User: The target is a minor pili exported protein from Yersiniaceae.

Target sequence: MKQLIHGMWLCMLFWSAHGQAVTLPITIKAIILEPVCTVTGNNGESAVEVPFGELSLERVGTVDAEQSVNLKISCDNSAPTGKILKMYISPTSYGVMSAMGANVLSTSLNGLGIALTSGKAGTTPVNLNQWVPVESIVDGQLQLKARLVTPSVGQLQAGAFQATASLMINYQ

Starting binder: SQILQVIVEGQFDTSELRLELYDEDDNKLKEKSVKIAKENIGQFITMDFFFDVDLDDGEYYLKLYDKDDELLKKAYFEVNN

In silico complex, binder last:
């Protein structure tokens, strides 16, 4: 008698607690861009490769695991009033390794990411999936730094890796 | 030349998103898929889709699908060149 009442009360509380569902919003925004800037490699190539070569795992996270990425920027017009030159880098294969930072590409190798930086000292993070100011251009060239990073060298497996991203430059 | 940038925000319980672009006559113009890394599944994320396009003035719409072809969201936009 008393136990049957207890069981029904718990079932009712259980159903009430689990009967509340929240539909999370999905938002979609579309923007038409007519870029006046183009980005190429130094030889005009539209696809730029950044080889890291062979590295021992303990070098990941150090300057020895860093590569310079040199890009040529060509813009048709000067900046419109109130706008500055910005870049937008979007991962195209494995997304963002958010645990390591908003500027970190995921790679095909679990636990290995690529941190992107820019600026005169090469230390300003280039956050992905957003418009980021271009702080310096020298002779129409932009230099980025790409450094291999990992949350745990001890859990990193040796192997080949790859990652891809697209880059746009425009006035924002 | 035009680039259509589509910014998608949300939490997704799928490893892949597919975005399809349609004109107002229901012709599919473009489609593209992007993967969601394991650490981002179930997290609130922003995902970009870029299309090289040459769109006439008019109304268009987008359909967003998960890996199992379930329609997650439909959105409209207008082009005024």
């Amino acid at each position: 008698m008393k136990q049957l009442i207890h069981g029904m009360w718990l079932c009712m509380l259980f159903w009430s607690a689990h009967g509340q569902a929240v539909t999370l919003p999905i938002t979609i925004k579309a923007i038409i861009l007519e870029p006046v800037c183009t980005v190429t490699g130094n030889n005009g190539e539209s696809a730029v490769e950044v080889p890291f070569g062979e590295l021992s795992l303990e070098r990941v996270g150090t300057v020895d695991a860093e590569q310079s990425v040199n890009l040529k920027i060509s813009c048709d017009n000067s900046a419109p009033t109130g706008k500055i030159l910005k870049m937008y880098i979007s991962p195209t294969s494995y997304g963002v390794m958010s645990a390591m930072g908003a500027n970190v590409l995921s790679t095909s190798l679990n636990g290995l990411g690529i941190a992107l930086t820019s600026g005169k000292a090469g230390t300003t993070p280039v956050n992905l999936n957003q418009w980021v100011p271009v702080e310096s251009i020298v002779d129409g060239q932009l230099q980025l730094k790409a450094r291999l990073v990992t949350p745990s060298v001890g859990q990193l497996q040796a192997g080949a890796f790859q990652a891809t991203a697209s880059l746009m430059i425009n006035y924002q | 030349s035009q680039i259509l940038q589509v910014i998608v925000e949300g939490q997704f319980d799928t490893s892949e998103l597919r975005l399809e672009l349609y004109d107002e006559d229901d012709n599919k113009l473009k489609e593209k898929s992007v993967k969601i890394a394991k650490e981002n599944i179930g997290q609130f994320i922003t995902m970009d889709f870029f299309f090289d396009v040459d769109l006439d003035d008019g109304e268009y719409y987008l359909k967003l699908y998960d890996k199992d072809d379930e329609l997650l969201k439909k959105a409209y936009f207008e082009v005024n060149n």

Model: All structures and outcomes discussed here are computed predictions, with no experimental measurement behind them.

User: The first step is E9Y in the binder. What happens?

Model: Predicted affinity is about the same, so the starting design remains the incumbent, the best so far and the basis for the next step. Position 9, in the binder's first strand, forms a backbone hydrogen bond with target T27. That bond needs only main-chain atoms, and tyrosine keeps it.

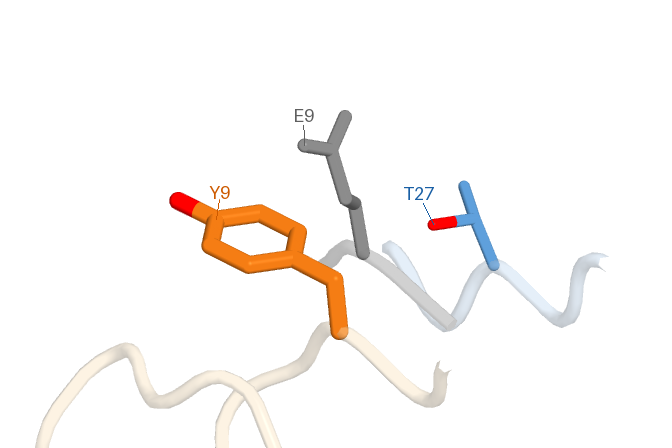
E9Y beside target T27, with the old side chain in gray, the new one in orange and the target in blue. The close-ups each come from a single predicted structure, whose polar contacts are dashed; the description keeps to bonds found in a majority of the models.

User: What about I3V/L4V/F77I?

Model: Computed binding holds level, and the incumbent stays. In the first strand, V3 retains isoleucine's backbone bond to target L33 and its contact with target P35 and M168. Binder L4 rests against target I32, whereas V4 only grazes I31 and I32. In the sixth strand, I77 meets target A30 just as phenylalanine does. Smaller nonpolar side chains seem tolerable here.

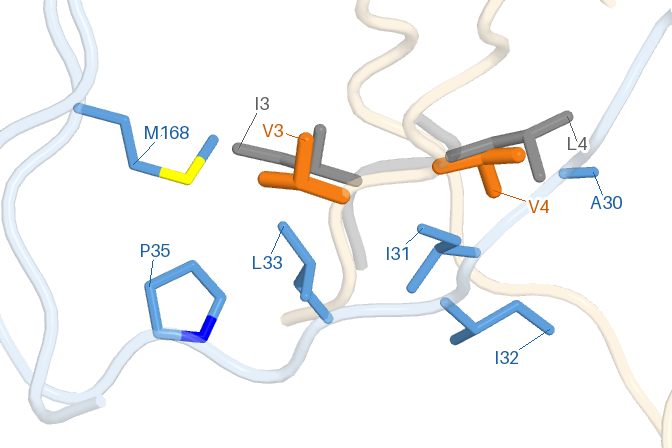
I3V/L4V with target A30, I31, I32, L33, P35 and M168.

User: And F77Y alone?

Model: It scores alongside the incumbent and is not kept. Tyrosine preserves the contact with target A30, reaches target I32 and hydrogen bonds to that residue's backbone. Meanwhile binder L4 loses its contact with I32, so the gain and loss may offset each other.

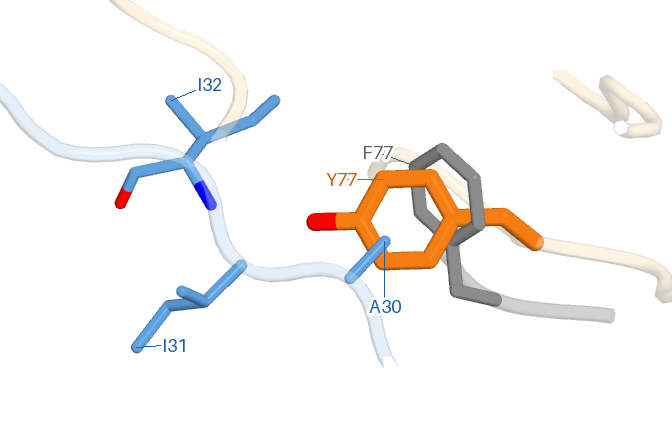
F77Y with target A30, I31 and I32.

User: What does N40T do?

Model: It leaves predicted binding essentially unchanged, so N40 stays. This loop asparagine hydrogen bonds to the backbone of target V96, while threonine finds no lasting partner. The binder also shifts: its Q5 trades target Y88 for W131, its I7 settles against Y88, and its I3 and E39 let go of target M168 and S106, respectively. The new contacts may compensate for the lost ones.

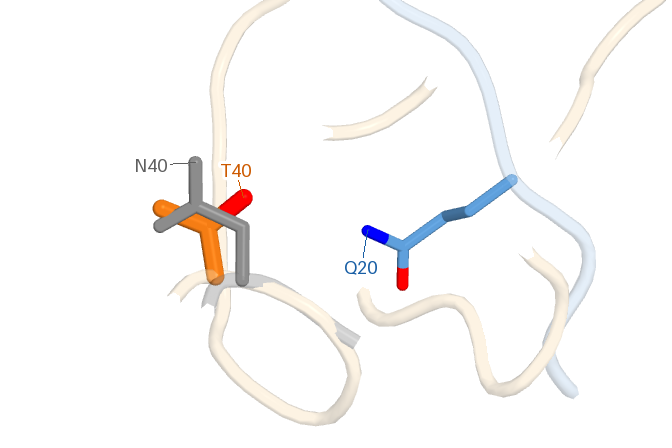
N40T with target Q20, the old binder overlaid on the new pose.

User: How does I7T fare?

Model: Computed binding goes down, and the replacement is dropped. Both residues pair through the first strand's backbone with target K29, but with threonine, binder Q5 loses its hydrogen bond to target Y88. That loss may matter, or a small polar side chain may suit this spot near target I31 poorly.

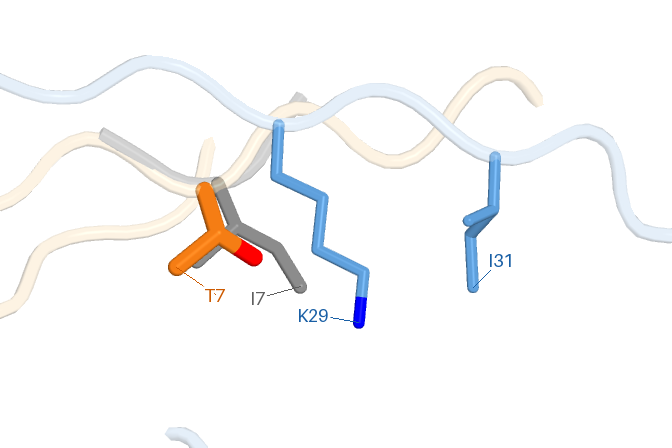
I7T with target K29 and I31.

User: What comes of E9H?

Model: It is expected to make little difference, and the incumbent stands. The backbone bond to target T27 persists. With glutamate, tyrosine and histidine faring alike, binder position 9 appears to contribute mainly through its main chain.

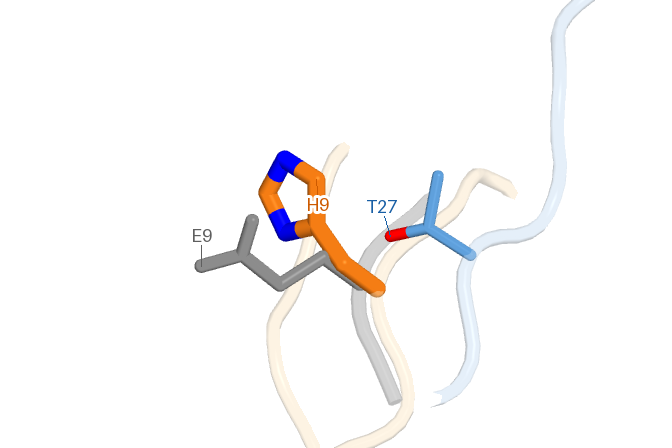
E9H with target T27.

User: What about I7D/D48N/K73I?

Model: Predicted affinity is lower, so none is carried forward. Binder D7 keeps the backbone bond to target K29. In the fourth strand, N48 still touches and hydrogen bonds to target Y88, and in the sixth, I73 lies against target I26 and I28 as lysine does. Binder Q5 again loses its bond to Y88. The resemblance to I7T makes aspartate a suspect, but this step cannot separate the three.

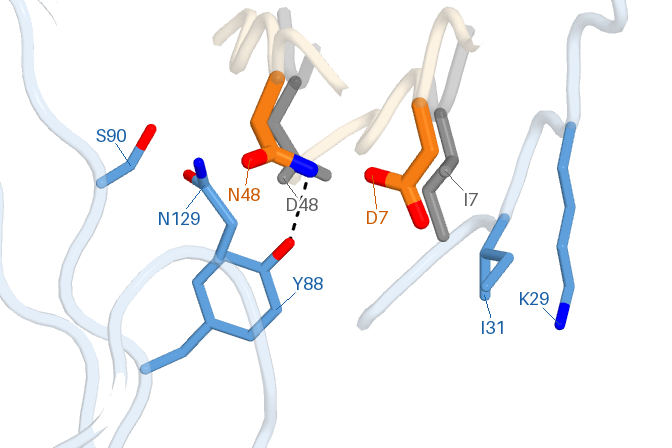
I7D/D48N with target K29, I31, Y88, S90 and N129.

User: And Q2F/A37V/T46E?

Model: The combination scores below the incumbent and is set aside. Beforehand, Q2 in the binder's first strand leans on target I32, while loop residue A37 and fourth-strand T46 only brush target Y94 and N129, respectively. Afterward, the binder cannot be placed reliably on the target, so contacts cannot say which replacement is responsible.

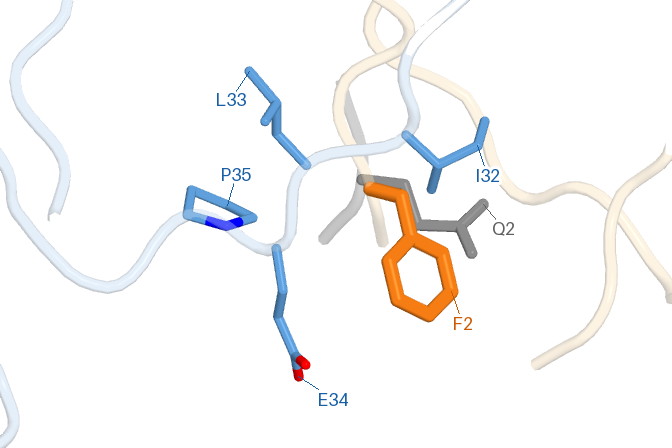
Q2F with target I32, L33, E34 and P35.

User: How does K35R/N40V/F77Y compare?

Model: It is predicted to diminish binding, and the starting design remains the incumbent. Third-strand K35 hardly reaches target S93, whereas R35 forms a backbone bond with it and lies against target Y94. Binder Y77 adds contact with target I32, and binder L62 with target I28. However, V40 gives up the hydrogen bond to target V96, and binder E39 loses its bond to target S106. Both bonds also vanish with N40T at no net cost, so these losses alone do not explain the result.

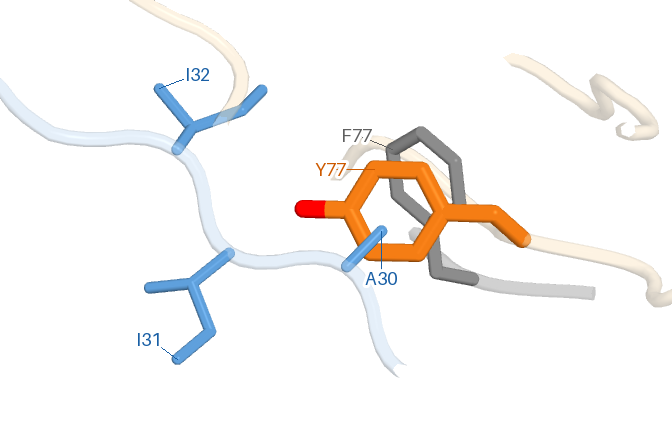
F77Y with target A30, I31 and I32.

User: What happens with V34Y?

Model: Computed binding goes up, and this design becomes the incumbent. Valine, in the binder's third strand, has no consistent contact with the target, but tyrosine reaches T92 in a target loop. Binder Q5 also gains contact with target I31. The longer aromatic side chain probably spans a gap that valine cannot.

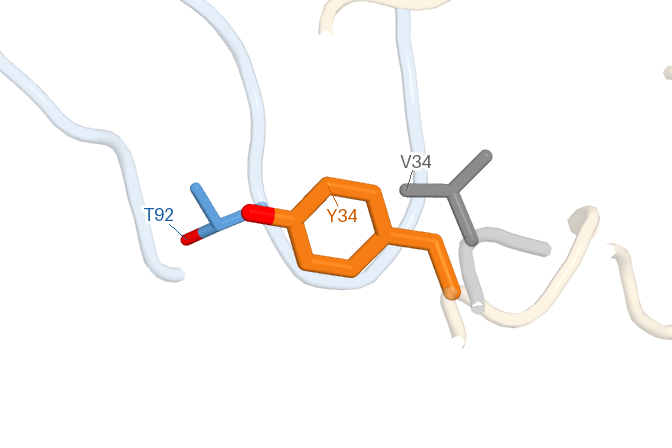
V34Y with target T92.

User: With Y34 in place, what does F44K do?

Model: Predicted affinity hardly moves, so F44 stays. This loop phenylalanine sits against target L24, and lysine makes no stable contact in its place. Binder V79 also parts from target I32. Neither contact seems essential in this design.

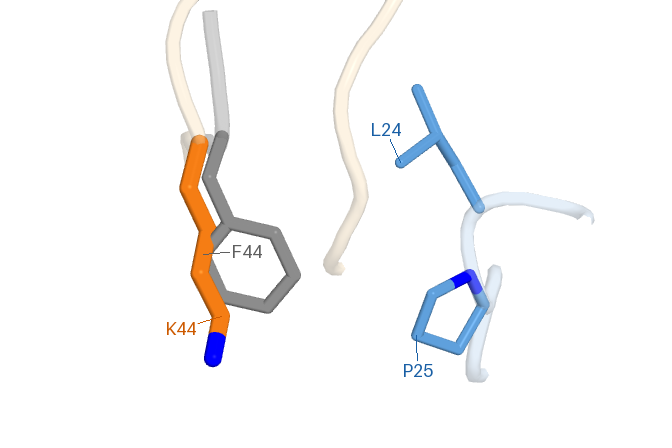
F44K with target L24 and P25.

User: And E39L?

Model: It is expected to hurt binding and is not adopted. Glutamate in this binder loop hydrogen bonds to target S106, while leucine only skims target M97 and N110. Binder Q5 also loses contact with target I31. Leucine's side chain cannot hydrogen bond and finds little packing in exchange, which plausibly explains the decline.

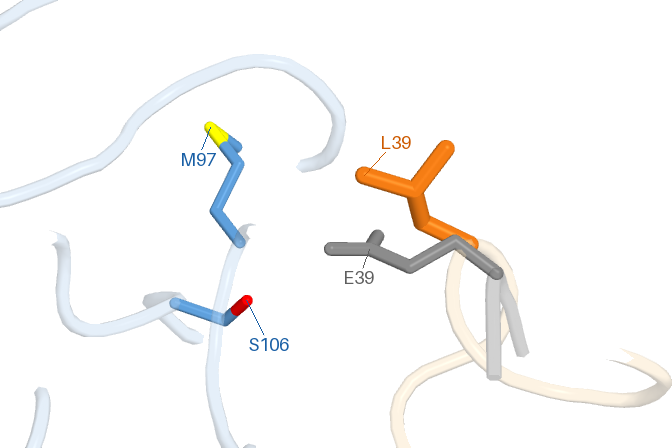
E39L with target M97 and S106.

User: What does I7Y give?

Model: It scores below the incumbent, so I7 stays. The backbone bond to target K29 remains, but the ring gains no steady packing. Elsewhere, binder E9 adds contact with target T27, and binder K35 forms a backbone bond with target S93 and touches target Y94. These gains do not explain the decline. One possibility is that tyrosine's polar hydroxyl is poorly accommodated.

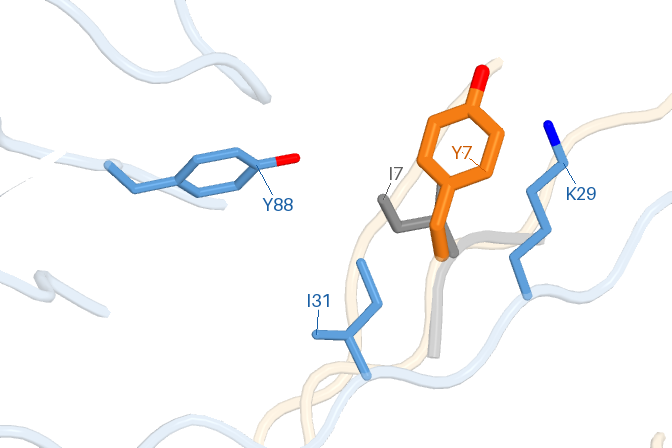
I7Y with target K29, I31 and Y88.

User: How about Q11E/A37G/D48N?

Model: Predicted affinity is higher, and all three join V34Y in the new incumbent. In the binder's loops, E11 lies against target L24, which glutamine only grazes, while G37 has less contact with target Y94 than alanine does. Binder N48 keeps aspartate's hydrogen bond to target Y88 and its contact with Y88 and S90, and adds a hydrogen bond to target N129. An amide can both donate and accept hydrogen bonds, which may suit this polar patch. Still, no replacement is isolated, and D48N also appears in a combination that fares worse.

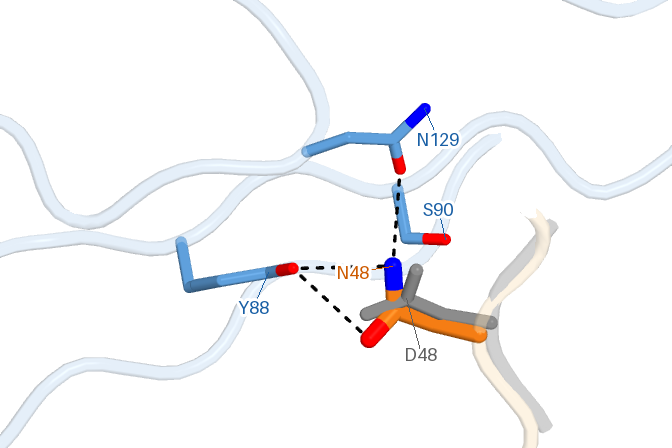
D48N with target Y88, S90 and N129.

User: What does I7F do on that design?

Model: It is predicted to boost binding and is carried forward. Phenylalanine keeps the backbone bond to target K29 and adds packing against K29 and I31. Binder Y34 gains contact with target P91 and S93, plus a hydrogen bond to the P91 backbone. In exchange, binder T46 loses its hold on target N129, and binder N48 no longer rests on target Y88.

Set beside threonine, aspartate and tyrosine, this suggests that position 7 favors a bulky side chain with no polar group. Tyrosine is tried on a different incumbent, however, so the hydroxyl is not the only difference.

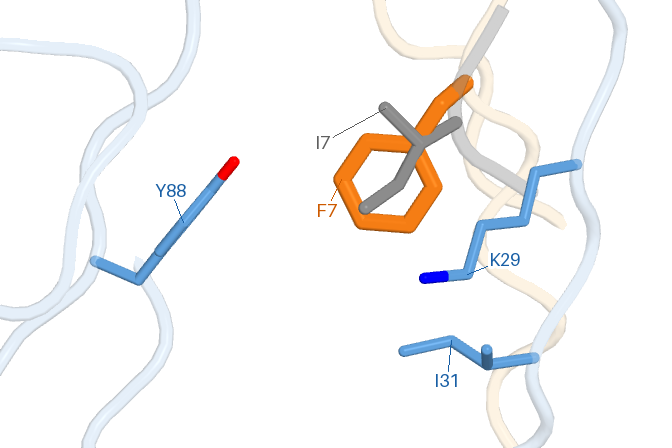
I7F with target K29, I31 and Y88.

User: Which design is best overall, and what does this target want from a binder?

Model: The best is I7F/Q11E/V34Y/A37G/D48N, which scores far above the start and has a confidently predicted interface.

Its sequence: SQILQVFVEGEFDTSELRLELYDEDDNKLKEKSYKIGKENIGQFITMNFFFDVDLDDGEYYLKLYDKDDELLKKAYFEVNN

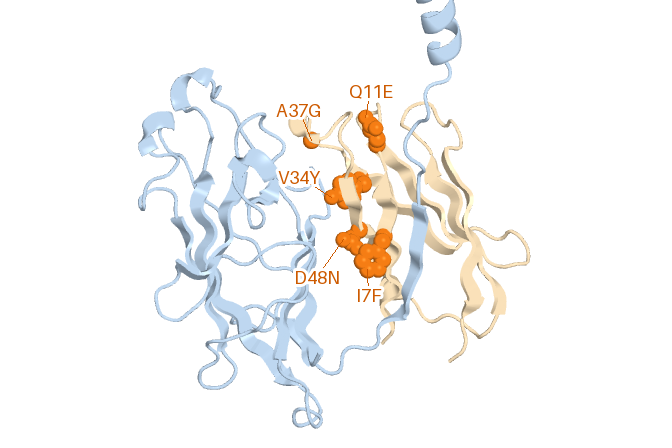
The whole final complex, with the target in pale blue, the binder in pale orange and the side chains of I7F/Q11E/V34Y/A37G/D48N as orange spheres.

The predictions favor a binder strand paired along the target, with binder positions 3, 5, 7 and 9 bonding through their backbones to target L33, I31, K29 and T27. Position 7 does best with phenylalanine, while position 9 accepts varied side chains. Alongside, binder F12, L64, K73, A75, F77 and V79 cover the nonpolar target residues I26, I28, A30 and I32, and position 77 tolerates aliphatic or aromatic bulk.

They also favor engaging the target from Y88 to V96. Tyrosine at binder position 34 reaches target P91 through S93, and binder F50 covers target S90, T92, S166 and M168. The backbones of binder K35 and G37 bond to target Y94. Polar side chains suit position 39, where glutamate meets target S106, and apparently position 48, where asparagine meets target S90 and N129. Binder E11, G37 and N48 are supported only as a set.

The predictions argue against polar groups at binder position 7, leucine at 39, and the combinations Q2F/A37V/T46E and K35R/N40V/F77Y. They also caution against judging by added contacts alone, since some variants gain them while computed binding stays level or goes down.